Tuning a minibinder against a RelE/ParE family toxin

The target is a bacterial RelE/ParE family toxin from a type II toxin-antitoxin system.

Target sequence: MKLEISDIAKENLKKFNKKDYTKIKEKLIYLCDNYEIIKDSKNITSLVNFSNFYRYRISSDIRAVFQIKDDKITILILKIGHRKDIYK

Starting binder sequence: MTEPEKKFEEALKALQKGNFKETFRLLKSIDVSSLKDPKEAYEMYMGLSLLYWFLAEKIGAKYPKKKAFKLFEKEIKESEKEAKRYYEEYKASQ

Structure prediction before any mutation:
Amino acid sequence: MKLEISDIAKENLKKFNKKDYTKIKEKLIYLCDNYEIIKDSKNITSLVNFSNFYRYRISSDIRAVFQIKDDKITILILKIGHRKDIYK
Amino acid sequence: MTEPEKKFEEALKALQKGNFKETFRLLKSIDVSSLKDPKEAYEMYMGLSLLYWFLAEKIGAKYPKKKAFKLFEKEIKESEKEAKRYYEEYKASQ
Repeated sequence: MKLEISDIAKENLKKFNKKDYTKIKEKLIYLCDNYEIIKDSKNITSLVNFSNFYRYRISSDIRAVFQIKDDKITILILKIGHRKDIYK
Repeated sequence: MTEPEKKFEEALKALQKGNFKETFRLLKSIDVSSLKDPKEAYEMYMGLSLLYWFLAEKIGAKYPKKKAFKLFEKEIKESEKEAKRYYEEYKASQ
């Protein structure tokens, strides 16, 4: 699948240290390359089923919110943040 | 798609284009009571909480003097409360 990162998510990324930034990047690439394998795992939660919104667990405290776009081949990363700042 | 779902998708597109006033108008106009299924109402209120939060974040990013965490605090808390209530109703019916 193709990976796109929103302007909001790009601004979120600037706030992470180098170690966390590297881990986030690796996990987003993994999500994109392996979505069909991991889509039913505990690390991916449907947030709004009718709109294809999902939450992805990057680490114990870091989450990403993503959408599968209408083309069904693009993962759009909408926000990246700490668990407390991402809906459930 | 139901009418609430169509309005939600329109609000999401407006938000992604930076049309904040239109996003808010569409979100406020969604009548969740028209959804008879508790699962659908739960999902819609979760969605509303998410989009109000994203709207606040985008406004705060464009206007740094705004306190983004306080924007739409009422709408977010009310949507989360309703989402929890309908989730419990949905689970009770399983």

Nothing here is measured: all structures and effects on binding are computed predictions.

Problem 1. Is predicted binding gained or reduced with the binder substitutions L12E and L51Y?

Solution. Reduced. Leucines in helices 1 and 3 give way to a charged glutamate and a bulkier tyrosine. Neither this candidate nor the starting binder can be placed reliably on the target, so contacts offer no explanation. The starting binder remains the current lead.

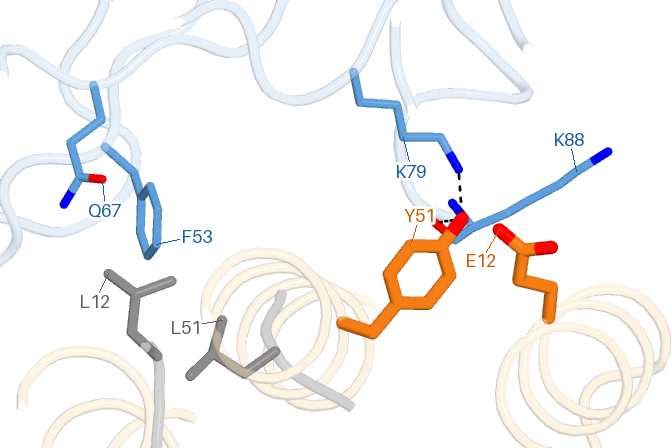
L51Y and L12E near target F53, Q67, K79 and K88, with old side chains in gray, new ones in orange and target residues in blue. Here and below, any dashes link polar atoms that lie close in one sampled model; the text follows the consensus of the predictions, so the two can differ.

Problem 2. Could you tell me whether Q16L improves the binder's predicted affinity?

Solution. No, it is about steady. With either polar glutamine or nonpolar leucine at this helix 1 position, the binding arrangement is uncertain. The substitution is dropped.

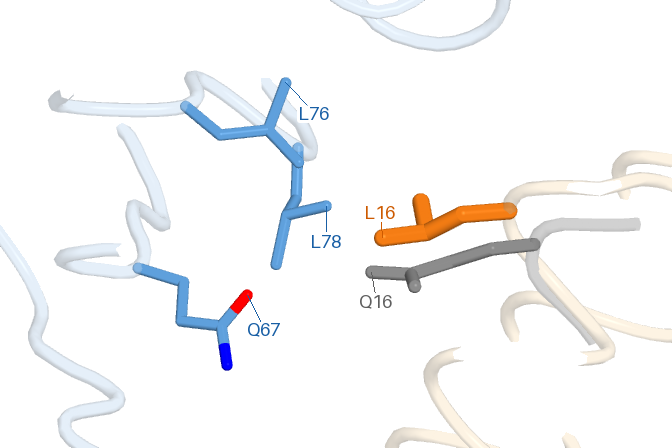
Q16L near target Q67, L76 and L78.

Problem 3. If Q16Y and S33K were made, would predicted binding suffer?

Solution. No, it would improve. The binder now docks in a definite way, with Y16 hydrogen bonding to target Q67, while K33, in a loop, makes no lasting target contact. The tyrosine is the likelier contributor, but neither change is tested alone. This candidate becomes the current lead.

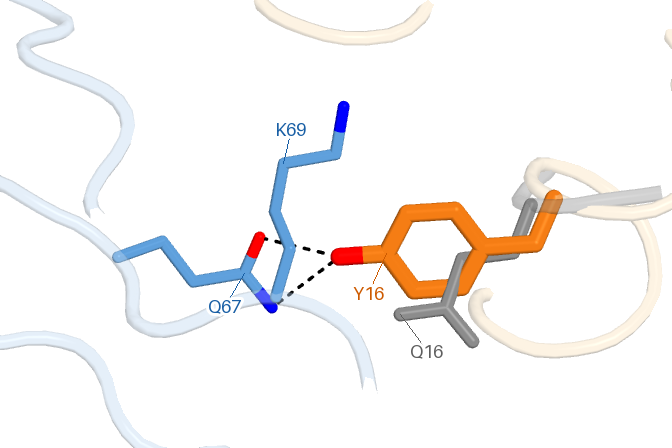
Q16Y near target Q67 and K69, with the old binder overlaid on the new pose.

Problem 4. Do F8Q and E80F raise or reduce predicted binding?

Solution. They reduce it sharply. In the current lead, F8 in helix 1 nestles against target F50, S51 and F53, and E80 in helix 4 touches and hydrogen bonds to target Y87. The candidate has no reliable placement. Losing the aromatic packing, the hydrogen bond or both could be responsible, and neither substitution is kept.

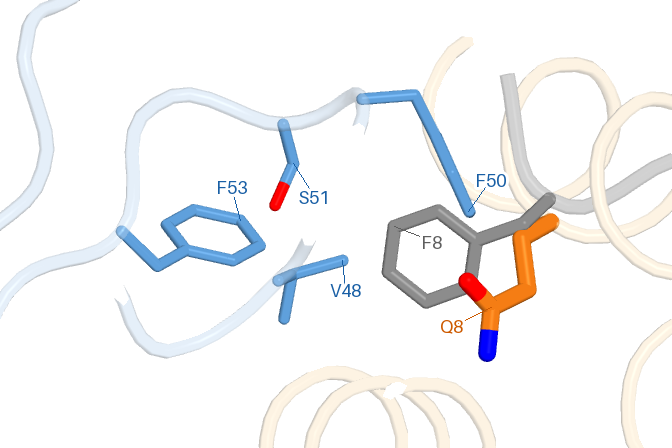
F8Q near target V48, F50, S51 and F53.

Problem 5. Can you say whether M1A with L50K improves predicted affinity?

Solution. No, it drops steeply. M1 only grazes target F50, whereas L50 in helix 3 rests against target F53 and Y87. A charge among those rings plausibly explains why the docking becomes uncertain, though M1A may contribute. The current lead stands.

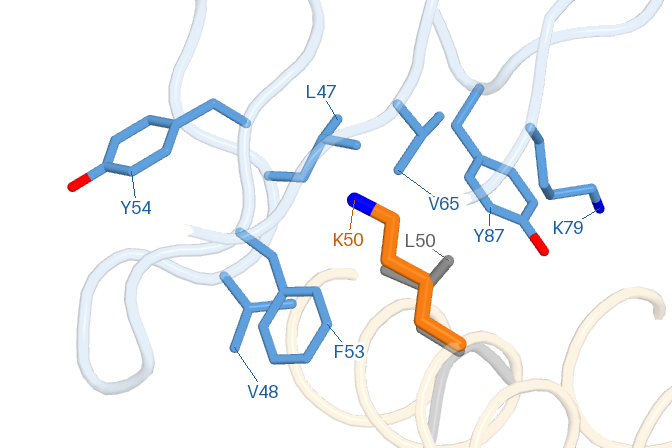
L50K overlaid on the earlier pose, near target F53, V65, K79 and Y87.

Problem 6. If L50F were made, would predicted binding suffer?

Solution. Yes, it would. Leucine fits against target F53 and Y87, but with phenylalanine no dependable complex emerges. Both are hydrophobic, so size and shape probably matter too. L50 stays.

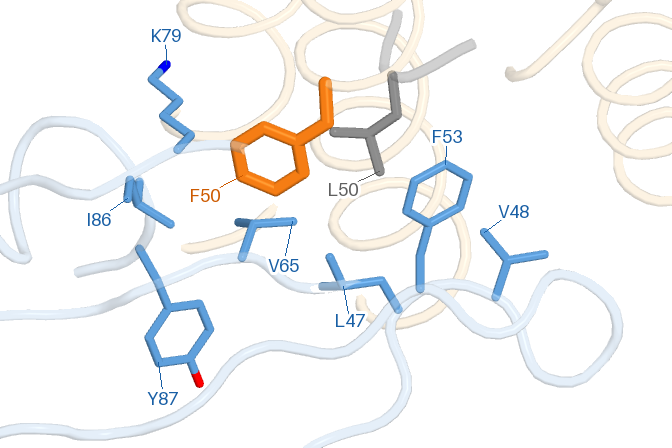
L50F near target V48, F53, V65 and Y87.

Problem 7. Is predicted binding gained or reduced with Y16R and M46I?

Solution. Neither; it is essentially unchanged. R16 preserves the hydrogen bond to target Q67. In helix 3, I46 keeps methionine's contact with target Y87 and also reaches target L47. The substitutions may each be neutral or may offset one another, and neither is carried forward.

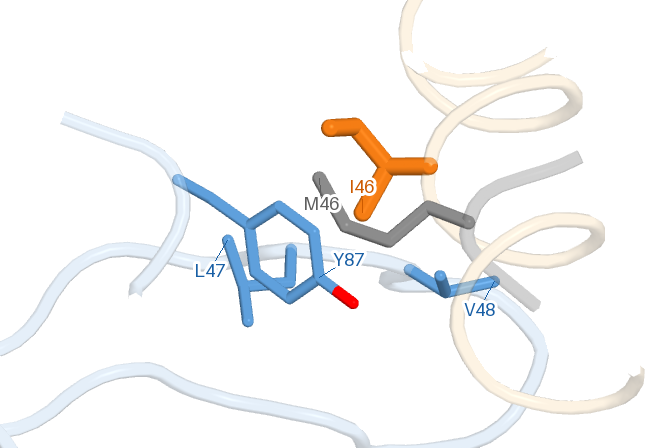
M46I near target L47, V48 and Y87.

Problem 8. Could you tell me whether E5F with E57N improves predicted affinity?

Solution. No, it drops. In the current lead, E5 in helix 1 lies against target F50, and E57 in helix 3 just brushes target I8. The candidate's position on the target is unresolved, so its contacts cannot show which change is costly. Both are discarded.

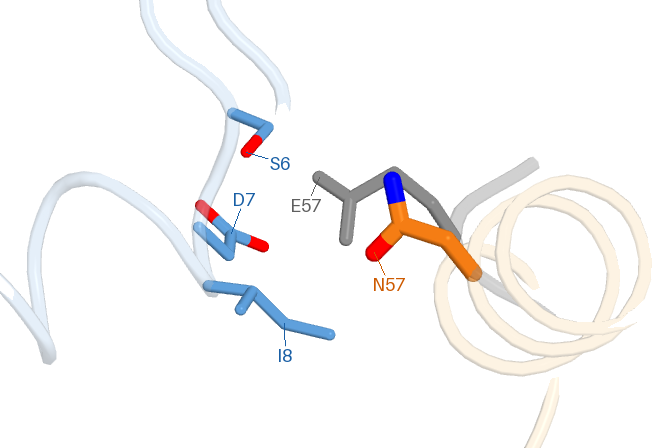
E57N near target S6, D7 and I8.

Problem 9. If E5Q were made, would predicted binding suffer?

Solution. No, it would actually improve. Glutamine lies against target F50 just as glutamate does, so the contacts alone do not explain the gain. A neutral side chain of similar size may be easier to accommodate beside the ring. Q5 joins the current lead.

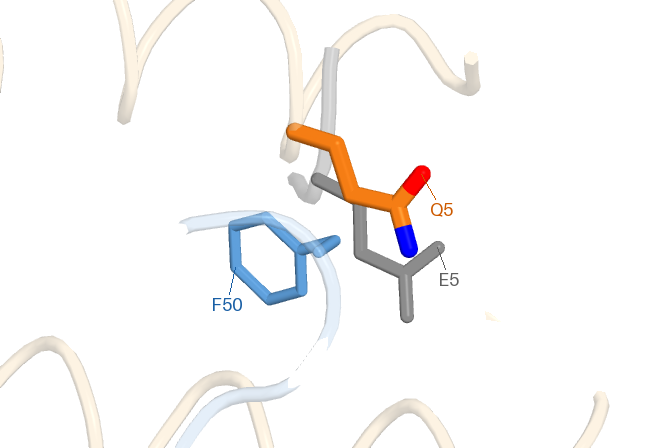
E5Q beside target F50.

Problem 10. Do F8I and E43K strengthen or weaken predicted binding?

Solution. They weaken it greatly, and the docking is no longer clear. Isoleucine replaces the ring that meets target F50, S51 and F53, while lysine reverses the charge where helix 3 skims target L47 through F50. Replacing F8 again accompanies a large loss, but again alongside another change. Neither is kept.

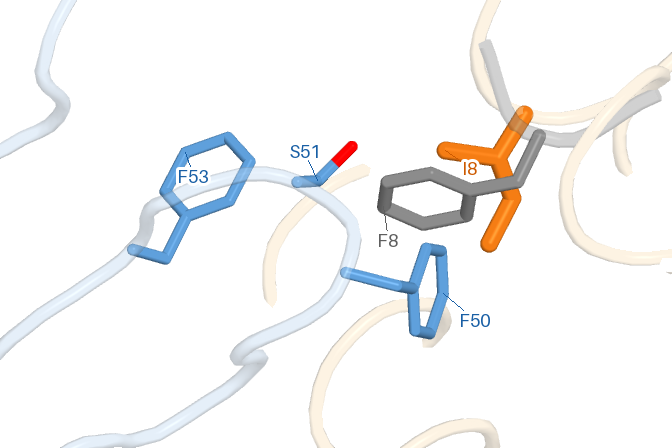
F8I overlaid on the earlier pose, near target F50, S51 and F53.

Problem 11. Can you say whether M46L with E57G improves predicted affinity?

Solution. Yes, it improves. L46 retains the contact with target Y87 and adds hydrophobic packing with target L47, while G57 gives up most of glutamate's contact with target I8. Elsewhere, binder F54 shifts from target I8 to L76, binder E9 settles against target S51, and binder Y16 meets target K69. This suggests a resettled interface that cannot be credited to either substitution alone. Both enter the current lead.

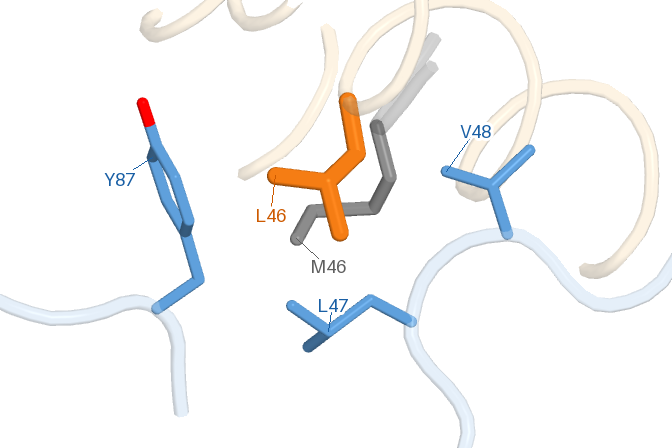
M46L near target L47, V48 and Y87.

Problem 12. If E9D and E43P were made, would predicted binding suffer?

Solution. Yes, it would. E9 in helix 1 hydrogen bonds to target S51, despite the nearby negative charge of target D70, and the shorter aspartate loses steady contact. P43 touches target N49 and F50 but lacks glutamate's hydrogen bond to the N49 backbone. Either lost bond could matter, and both glutamates stay.

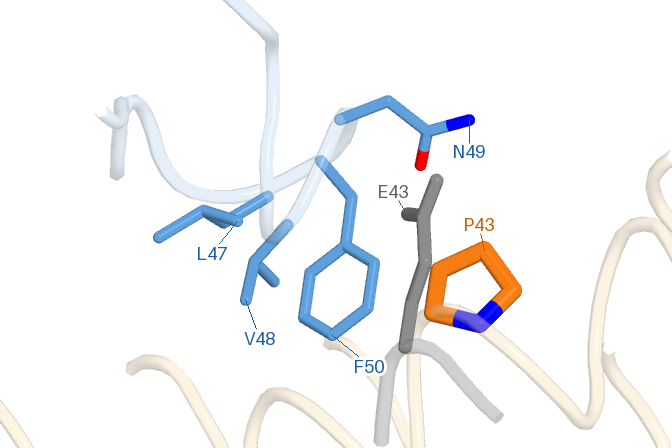
E43P near target L47, V48, N49 and F50.

Problem 13. Is predicted binding gained or reduced with L50T?

Solution. Greatly reduced. Threonine is shorter and more polar than leucine, so it probably cannot replace the packing against target F53 and Y87. The candidate has no well-defined binding arrangement and is set aside.

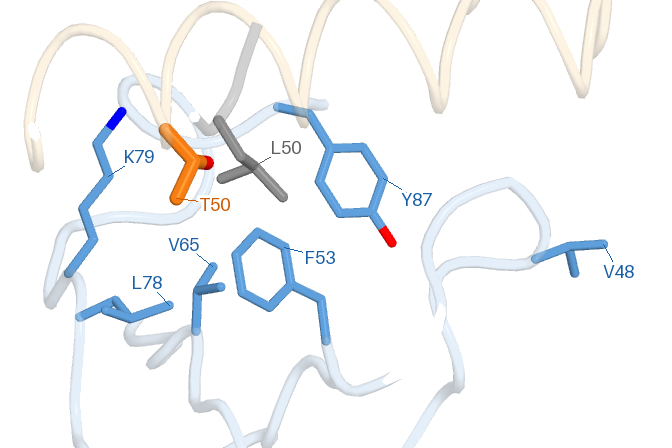
L50T near target V48, F53, V65 and Y87.

Problem 14. Could you tell me whether Y16Q with L46Q improves predicted affinity?

Solution. No, it falls a long way. Q16 loses tyrosine's contacts with target Q67, K69 and L76. Q46 still touches target L47 and hydrogen bonds to its backbone, but leaves target Y87. Binder E9, W53 and F54 also lose packing. The new hydrogen bond apparently cannot repay these losses, and the current lead stands.

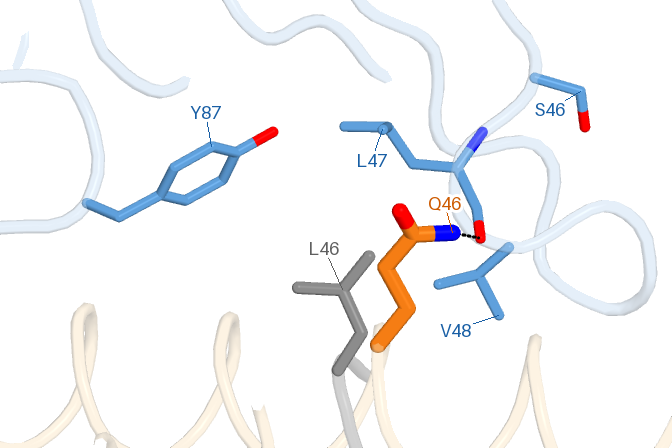
L46Q near target S46, L47, V48 and Y87.

Problem 15. If E43T and L50V were made, would predicted binding suffer?

Solution. Yes, severely. T43 trades the hydrogen bond to the target N49 backbone for packing against target V48 and F50. V50 still meets target F53 and Y87, and binder F8 gains target V48. The lost bond or a looser fit from valine may matter, but the contacts do not readily explain so large a drop. Neither substitution is kept.

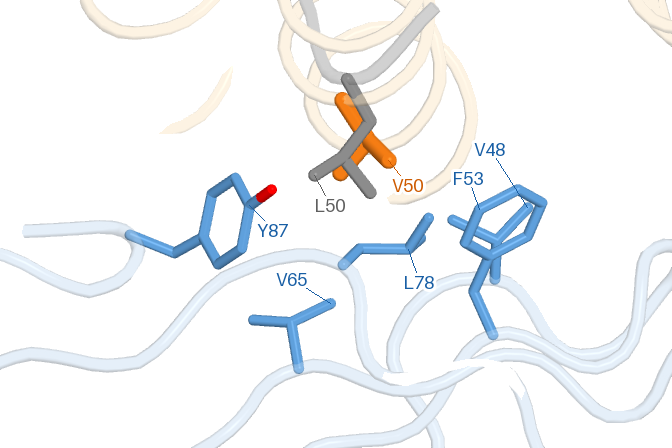
L50V near target V48, F53, V65 and Y87.

Problem 16. Does Y16R on its own raise or reduce predicted binding?

Solution. It reduces it. Arginine keeps the hydrogen bond to target Q67 and adds a salt bridge with target D70, while binder S49 and E80 gain hydrogen bonds to target Y87. However, tyrosine's packing against target K69 and L76 disappears, as does some packing by binder E9 and W53. Packing seems to outweigh the added polar contacts, and Y16 stays.

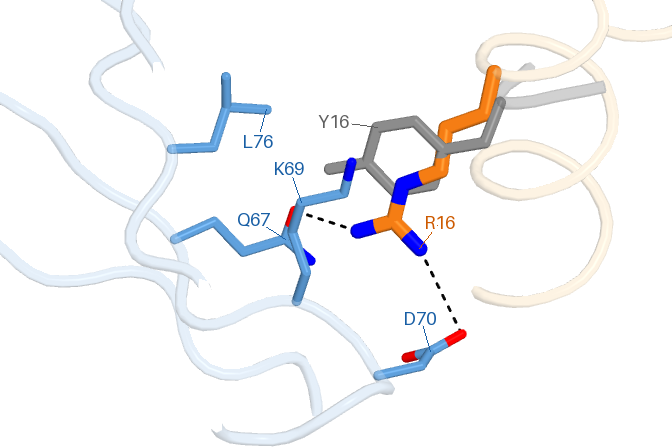
Y16R near target Q67, K69, D70 and L76.

Problem 17. Can you say whether L12F improves predicted affinity?

Solution. No, it drops sharply. F12 keeps leucine's contact with target F53 and also reaches target Q67. Binder Y16, a helical turn away, loses its hold on target Q67 and K69, and binder W53 leaves target L78. The larger ring probably crowds out the tyrosine. L12 stays.

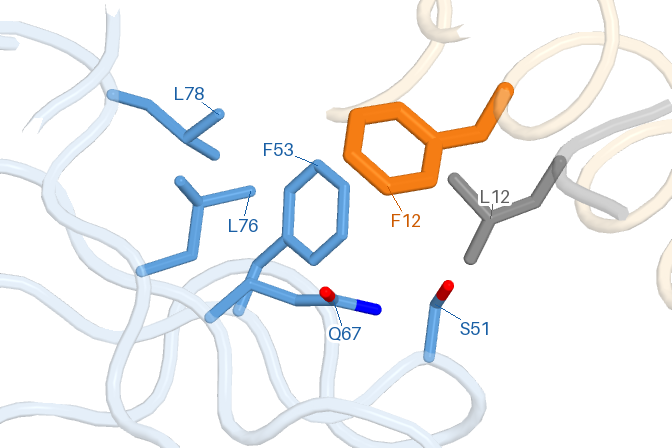
L12F near target S51, F53, Q67 and L76.

Problem 18. If S49W were made, would predicted binding suffer?

Solution. No, it would improve. Serine in helix 3 hardly reaches target Y87, whereas tryptophan lies against both target K79 and Y87, probably covering surface that serine leaves open. Binder E43 gains packing with target L47 and V48, binder L50 trades target Y87 for V65, and binder W53 leaves target L78 and K79. This candidate becomes the current lead.

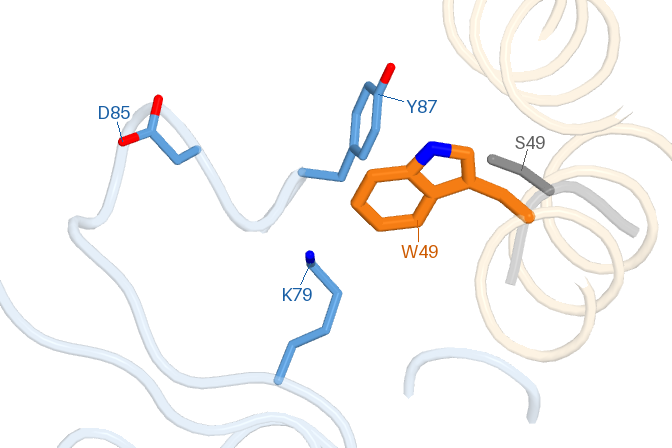
S49W near target K79, D85 and Y87.

The best design overall carries E5Q, Q16Y, S33K, M46L, S49W and E57G. It has a confidently modelled interface and is predicted to bind far better than the starting binder.

Final binder sequence: MTEPQKKFEEALKALYKGNFKETFRLLKSIDVKSLKDPKEAYEMYLGLWLLYWFLAGKIGAKYPKKKAFKLFEKEIKESEKEAKRYYEEYKASQ

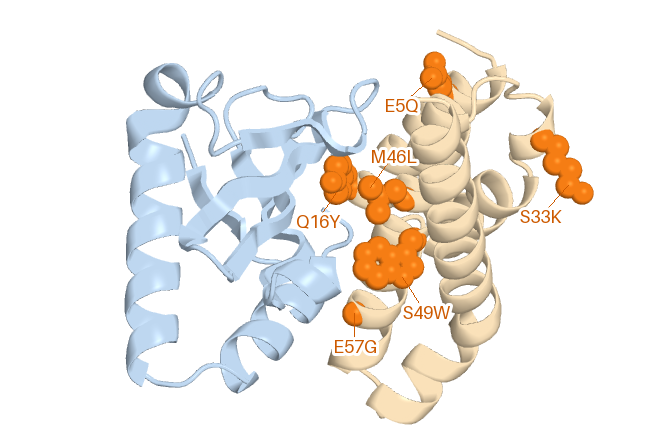
The whole final complex, with the target in pale blue, the binder in pale orange and side chains that differ from the start as orange spheres.

Against this target, the predictions favor closely fitted hydrophobic packing around target F50, F53 and Y87, edged with hydrogen bonds. On binder helix 1, that means neutral glutamine at 5, leucine at 12, and a tyrosine at 16 that both packs and bonds to target Q67. An aromatic ring at 8 and a glutamate at 9, long enough to reach target S51, also look useful, although that evidence comes from paired substitutions.

On binder helix 3, the predictions favor a large aromatic at 49 against target K79 and Y87, and leucine at 50 against target F53 and V65. Paired substitutions also support leucine at 46 and a glutamate at 43 that bonds to the target N49 backbone. Binder K58 and K65 form modelled salt bridges with target D7 and E11, respectively, but their value is untested.

The changes to avoid are extra bulk at binder positions 12 and 50, shorter or polar replacements for the leucine at 50, and new polar contacts that come at the expense of packing.